# Nanobody variants against a metal ABC transporter ATPase

Target, a metal ABC transporter ATPase sequence from Gammaproteobacteria: MKPWQLSVAVLFGRVLRVEVLTLRCCGYKVQVISRAGRVRTLEYAPGRQLWPGLAMLKARLRGCGIRQMLLLQPESHDEIIGRPVLLEPDPGLRITLR

Starting nanobody (VHH): EVQLVESGGGLVQPGGSLRLSCAASGFTLSDDPGIHWVRRAPGKGEELVARIELEDGETYYADSVKGRFTISADISKNTAYLQMNSLRVEDTAVYYCARADYRETEYLIYYRATHWGQGTLVTVSS

Folding the sequences together gives this model.
């Protein structure tokens, strides 16, 4: 989804939550979960879904009308050999977007 | 009792300018967290064009209008404005102003629209 689509969805109360996933190798991925249960990835630029920096990501989400996000570090199962995949997501760090 | 009334729309040529007004009644703009302008183009969905947060004067603009549009407010007239310069055919839309307020849920803190105006039509055509 594009940032302008997120701005509208937020303003109309269609967004349940926003999850920012820290990807150690690559930057950040932003997942938008709607109240209808759909999960969409927020684009950094056309065709680009990986955000290179947290500061620019925070600024864009604030511009979309969001004032709190969940910063997640997803399970690193490629680095944890033999450990079962976590059944519940990391509860994350709540970050106020000032 | 809360009302928002848009005005200032019309027909304009590409490269032209218009100023839209959003007159508020039933509340005071200075007591509100922010006023938004949203547009709906024919055959397209809604787009948040601009927001002004009246407590600190912070503004936001869609990438499609940055450098061309300016949102402002005159507290003494209880009115918000959208100055639209260098208009393009793709700016053709019905423009709505919206009053929004903070919402906090278990997962999210965000702005949510609570009241809308009826809209004013802007047509950009040669």
């Amino acid at each position: 989804m594009k940032p302008w689509q997120l701005s509208v969805a937020v303003l109309f109360g269609r967004v349940l939550r926003v999850e920012v996933l820290t990807l150690r190798c690559c930057g950040y991925k932003v997942q938008v979960i709607s109240r209808a249960g759909r999960v969409r990835t927020l684009e950094y630029a056309p065709g680009r879904q990986l955000w290179p920096g947290l500061a620019m990501l925070k600024a864009r989400l604030r511009g979309c009308g969001i004032r709190q996000m969940l910063l997640l570090q997803p399970e690193s199962h490629d680095e944890i050999i033999g450990r079962p995949v976590l059944l519940e997501p990391d509860p994350g760090l709540r970050i106020t977007l000032r | 009792e809360v009302q928002l009334v848009e005005s200032g729309g019309g027909l304009v040529q590409p490269g032209g300018s218009l100023r839209l007004s959003c007159a508020a009644s039933g509340f005071t703009l200075s007591d509100d967290p922010g006023i938004h302008w949203v547009r709906r183009a024919p055959g397209k969905g809604e787009e948040l064009v601009a927001r002004i947060e009246l407590e600190d004067g912070e503004t936001y603009y869609a990438d499609s209008v940055k450098g061309r549009f300016t949102i402002s407010a005159d507290i003494s007239k209880n009115t918000a404005y959208l100055q639209m310069n260098s208009l393009r055919v793709e700016d053709t839309a019905v423009y709505y102003c919206a009053r929004a307020d903070y919402r906090e849920t278990e997962y999210l803190i965000y702005y949510r629209a609570t009241h809308w105006g009826q809209g004013t039509l802007v047509t950009v055509s040669s």

The site has a greasy helical patch (target W4, V8, V10, L11, F12), a basic region (R60, R62, R67), and accessible backbone from G65 to Q68. The binder's framework covers much of the greasy patch, CDR2 faces the arginines, and CDR3 runs along that backbone and target residues 11 to 17. Numbering is sequential along each chain and follows no antibody scheme.

All structures and outcomes here are computed rather than measured, so real binding may differ. Each round alters the incumbent, the best design so far.

## Round 1: Position 110

With Y to K at position 110 in place, the binder is predicted to underperform the starting design by a wide margin. In CDR3, Y110 rests against target V10 and hydrogen bonds to target R35. With lysine, the binder has no reliable placement, so its new contacts are unknown. A flexible cation is probably a poor substitute for a ring between a valine and an arginine.

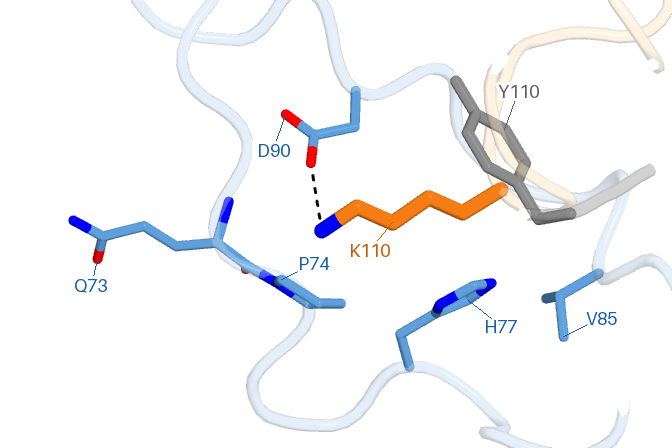
Y to K at 110 near target Q73, P74 and H77, with the old binder overlaid on the new pose (old side chain gray, new orange, target blue). Throughout, dashed lines are the polar contacts of just the one model drawn; the text goes by what most predictions agree on, which may be fewer bonds.

## Round 2: Positions 51 and 111

Predicted binding after R to E at position 51 and Y to M at position 111 is about the same. In CDR2, R51 hydrogen bonds to the backbone of target R62 and G63 but sits near the like charge of target R67. E51 trades those bonds for a salt bridge to R67, possibly an even exchange. In CDR3, M111 keeps the backbone bond to target G65. Neither change is kept.

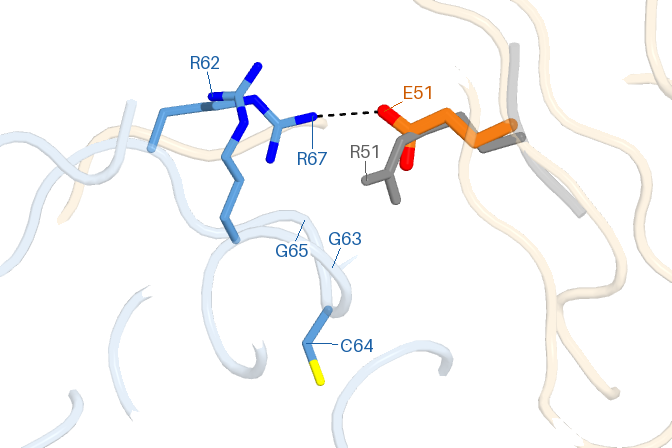
R to E at 51, with target R62, G63 and R67.

## Round 3: Positions 51 and 110

When R to L at position 51 and Y to D at position 110 are introduced, modelled binding declines sharply. The binder no longer docks convincingly. Leucine cannot make R51's hydrogen bonds, and aspartate offers little nonpolar surface to target V10, but the two effects cannot be separated.

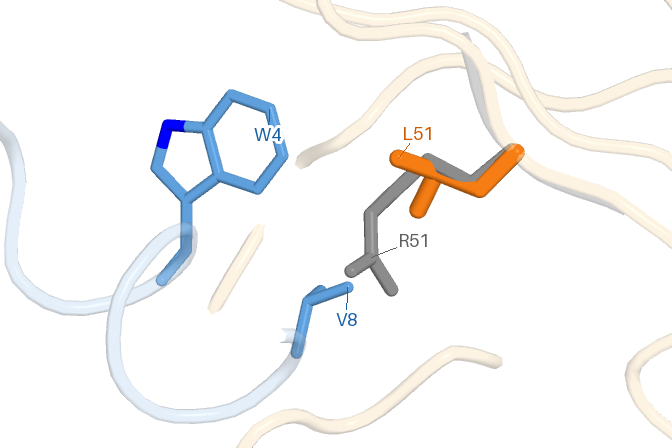
R to L at 51 near target W4 and V8, with the old binder overlaid on the new pose.

## Round 4: Position 108

In terms of predicted binding, L to T at position 108 is a step backward. This CDR3 leucine lies against target V15. Threonine instead meets target R17 and hydrogen bonds to the backbone of target Q68, while binder R112 loses touch with target F12. The new polar bond apparently does not repay the lost hydrophobic contact.

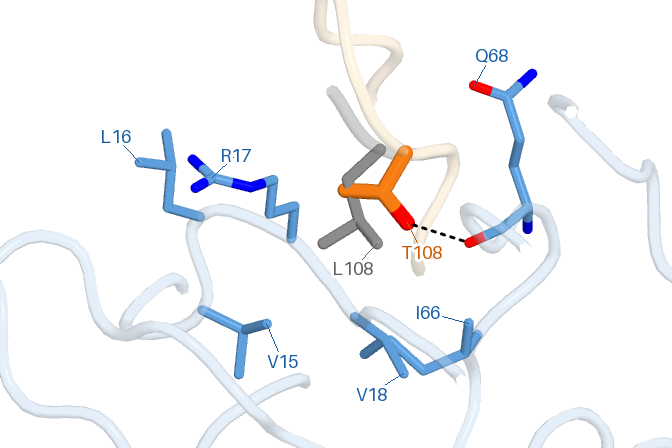
L to T at 108, with target V15, R17 and Q68.

## Round 5: Position 110

If the binder takes on Y to R at position 110, its engagement is expected to be severely impaired. As with lysine, the modelled complex is too uncertain to interpret. Arginine is large and can hydrogen bond, so those properties alone seem unable to replace tyrosine beside target V10 and R35.

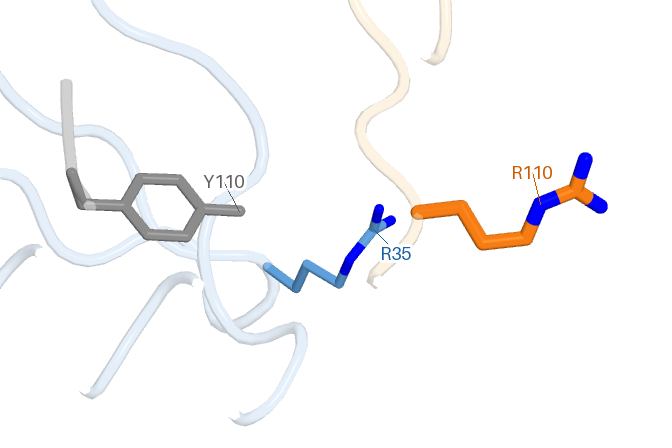
Y to R at 110 near target R35, with the old binder overlaid on the new pose.

## Round 6: Position 111

Given Y to W at position 111, the variant is expected to surpass the incumbent in binding. Tryptophan retains the backbone bond to target G65 and also lies against that residue. Glycine leaves the main chain exposed, and the broad indole plausibly covers it better than tyrosine or methionine does. W111 is carried forward.

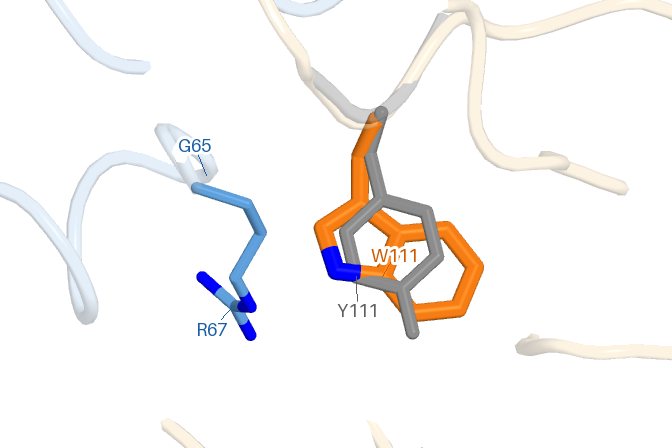
Y to W at 111, with target G65 and R67.

## Round 7: Position 107

With Y to N at position 107 in place, the binder roughly matches the incumbent in predicted binding. The CDR3 tyrosine leans on target L16, R17 and P89, whereas asparagine only grazes target L16, R17, Q68 and R94. The ring's contacts seem to contribute little on balance. The incumbent keeps Y107.

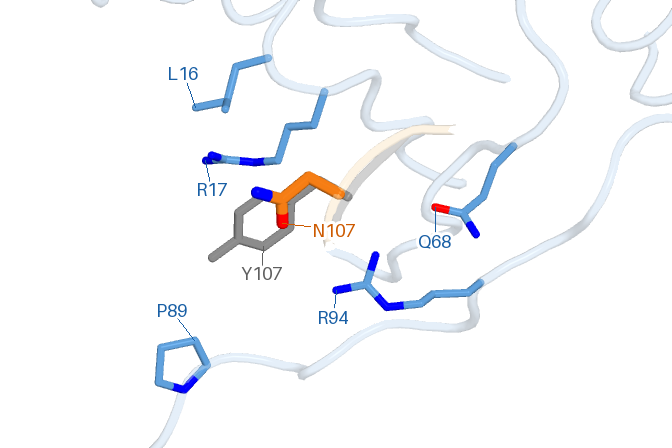
Y to N at 107, with target L16, R17 and P89.

## Round 8: Positions 108 and 112

Computed binding after L to Q at position 108 and R to V at position 112 is much weaker. Q108 leaves target V15 for R17 and V18, hydrogen bonding to the latter's backbone. Further along CDR3, V112 keeps contact with target G13 but no longer reaches F12.

Binder Y110 and W111 gain contact with target I66 and R67 respectively, but binder E46 parts from target V8, and binder D63 loses its salt bridge to target R60. Lost hydrophobic contact may contribute, though neither change can be singled out.

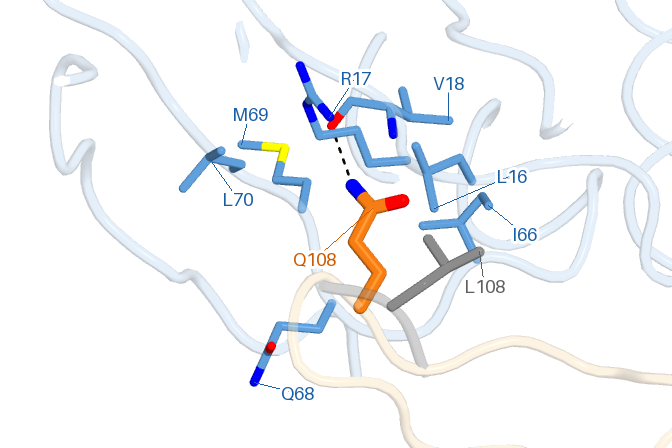
L to Q at 108, with target R17 and V18.

## Round 9: Position 53

When E to L at position 53 is introduced, predicted binding declines. The CDR2 glutamate forms a salt bridge with target R67, which leucine merely brushes. Binder R51 is no longer close to the like charge of R67, but that relief appears too small to offset removing an acid from this basic region.

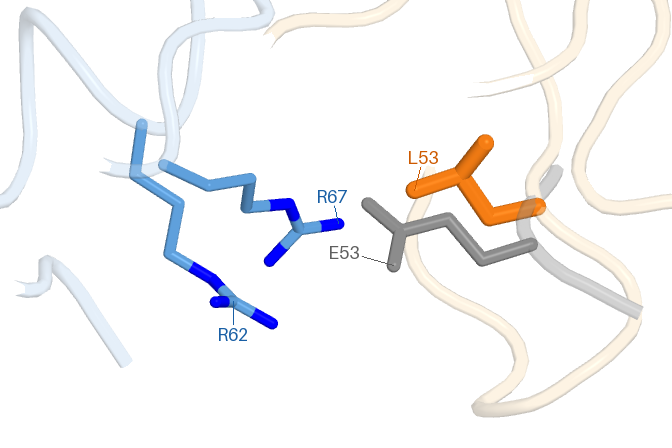
E to L at 53, with target R62 and R67.

## Round 10: Positions 51 and 110

Pairing R to Y at position 51 with Y to A at position 110 is a large step backward in modelled binding. No dependable arrangement of the complex emerges. The changes remove both the arginine that bonds to target R62 and G63 and the ring that covers target V10, where alanine probably leaves a gap.

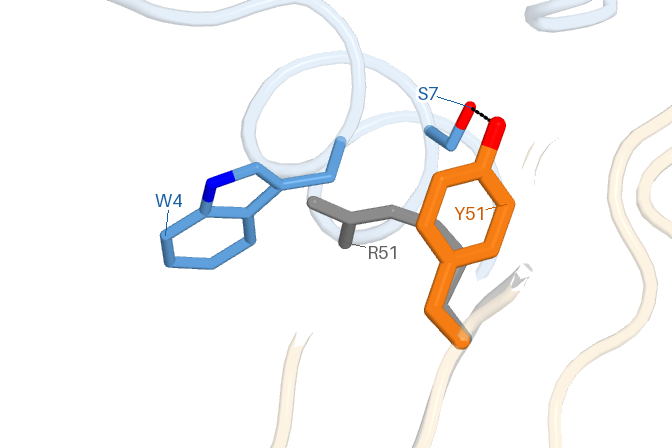
R to Y at 51 near target W4 and S7, with the old binder overlaid on the new pose.

## Round 11: Positions 108 and 112

If the binder takes on L to A at position 108 and R to K at position 112, its engagement is predicted to be impaired. Alanine loses target V15 and only skims L16, R17 and Q68. Lysine keeps the charge and the contact with target G13, but loses F12. Binder Y110 regains its bond to target R35, which the incumbent lacks. As in rounds 4 and 8, the setback accompanies lost contact with target V15 and F12, suggesting that these surfaces matter.

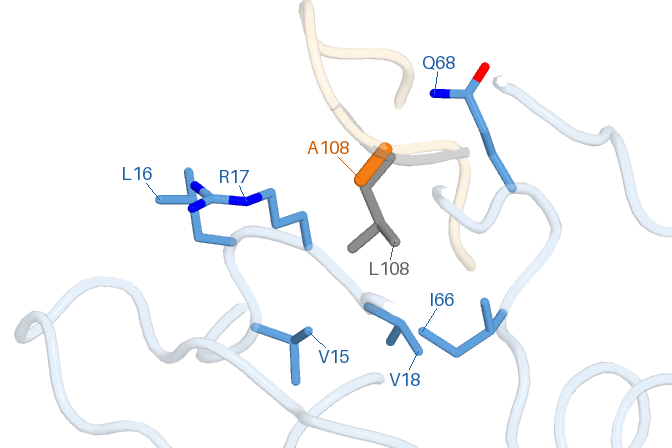
L to A at 108, with target V15, L16, R17 and Q68.

## Round 12: Positions 51 and 110

Given R to L at position 51 and Y to L at position 110, the variant is expected to fall far short of the incumbent. Its position on the target is again uncertain. Hydrophobicity alone may not replace the ring against target V10, although the simultaneous loss of binder R51 clouds that reading.

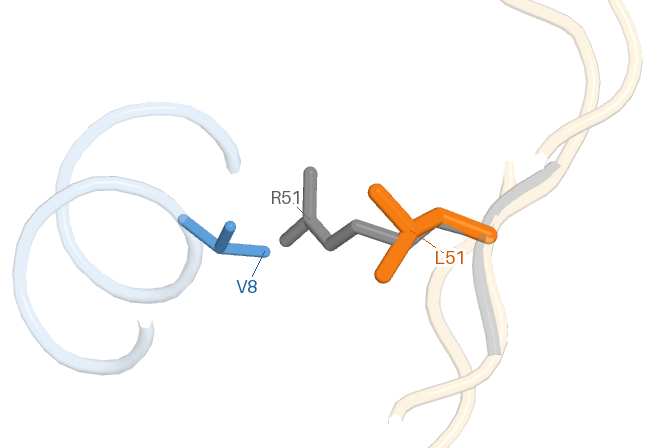
R to L at 51 near target V8, with the old binder overlaid on the new pose.

## Round 13: Positions 33 and 109

With P to I at position 33 and I to Y at position 109 in place, the binder is predicted to outperform the incumbent. Position 33, in CDR1, has no persistent target contact before or after. In CDR3, Y109 still lies against target R67 and Q68, and its backbone now hydrogen bonds to Q68 as well as R67. Longer backbone pairing could explain the gain, as could an indirect effect of removing proline. Both changes are carried forward.

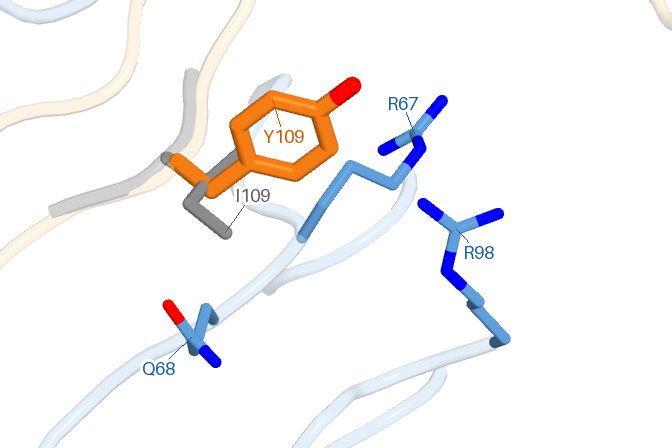
I to Y at 109, with target R67, Q68 and R98.

## Round 14: Position 105

Predicted binding after T to Y at position 105 is much weaker. The CDR3 threonine sits at the fringe of target R35 and R94, whereas tyrosine presses against target L16 and R35. Binder Y107 shifts from target L16 to R94, and binder Y110 gains a bond to target R35. The added bulk may disturb the loop, but the contacts do not explain so large a loss.

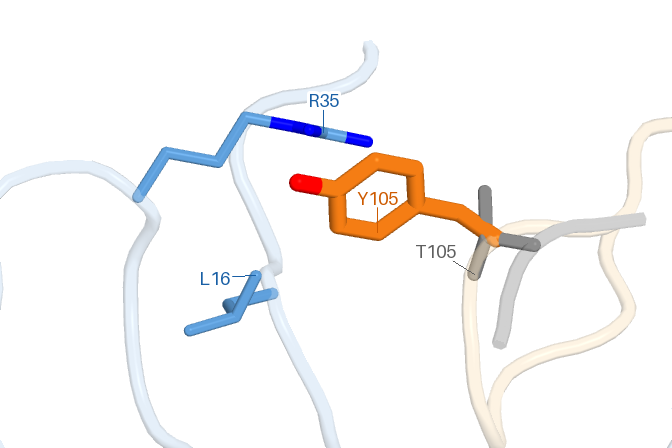
T to Y at 105, with target L16 and R35.

## Round 15: Position 102

When Y to L at position 102 is introduced, modelled binding improves. Leucine gives up most of this CDR3 tyrosine's contact with target R67, while binder E104 gains a salt bridge to target R94. The smaller side chain may let the loop settle so that those charges meet. L102 is carried forward.

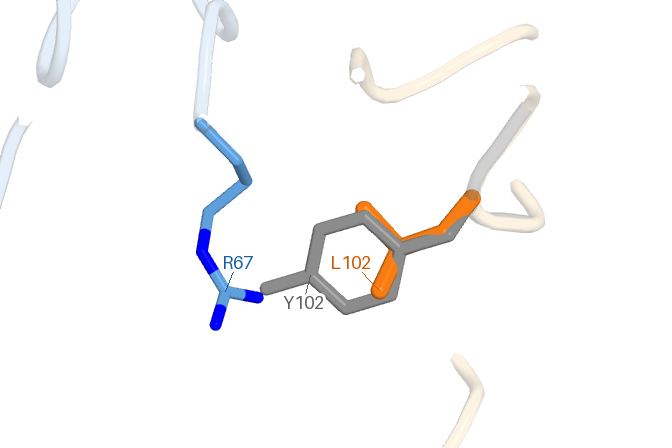
Y to L at 102, with target R67.

## Round 16: Position 109

In terms of predicted binding, Y to E at position 109 is neither a clear gain nor a loss. Glutamate preserves the backbone bonds and close contact with target R67 and Q68, and adds a salt bridge to R67. Binder L48 picks up target L11, but binder E58 loses its bridge to target R62, so the effects may cancel. Y109 stays.

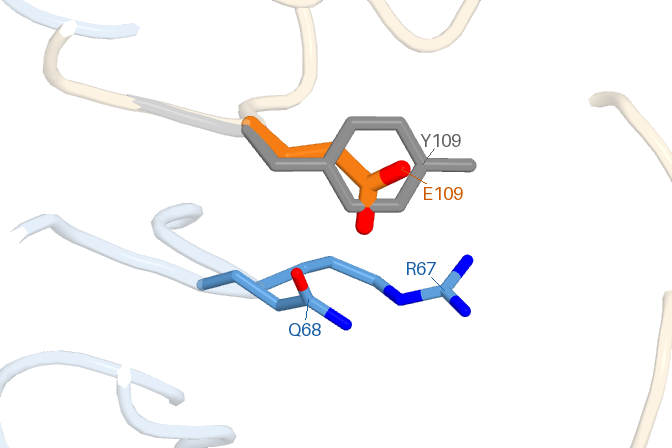
Y to E at 109, with target R67 and Q68.

## The resulting design

The best design is the round 15 variant, which differs from the start by I33, L102, Y109 and W111. It is predicted to bind far better than the start, through a confidently modelled interface.

Final sequence: EVQLVESGGGLVQPGGSLRLSCAASGFTLSDDIGIHWVRRAPGKGEELVARIELEDGETYYADSVKGRFTISADISKNTAYLQMNSLRVEDTAVYYCARADLRETEYLYYWRATHWGQGTLVTVSS

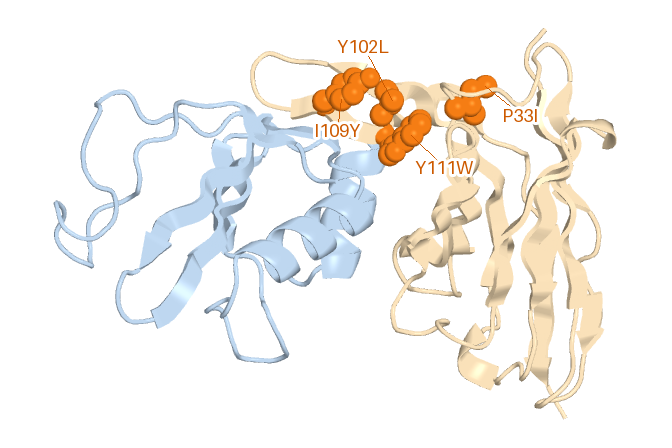
The whole final complex, with the target pale blue, the binder pale orange and side chains that differ from the start as orange spheres.

## What this target wants

The predictions favor a CDR3 that pairs with the target's backbone and covers the nonpolar surface nearby. On the binder, that means leucine at 108 against target V15, tyrosine at 110 against V10, and tryptophan at 111 over G65. Binder position 109 pairs with target R67 and Q68 as either tyrosine or glutamate. Binder H36, A113 and W116 cover target L11 and F12 but are untested, and binder R112, which also reaches F12, is varied only alongside 108.

Opposite the target's arginines, the predictions favor acids. In the final model, binder E53 and E58 bridge to target R62, binder D63 to target R60, and binder E104 to target R94. That last bridge appears when leucine replaces tyrosine at binder position 102.

They disfavor a shorter or polar residue at binder position 108, leucine at 53 and a bulky ring at 105, while 107 tolerates asparagine. Above all, they argue against replacing binder Y110: every variant without it fares far worse, although no other aromatic is tested there.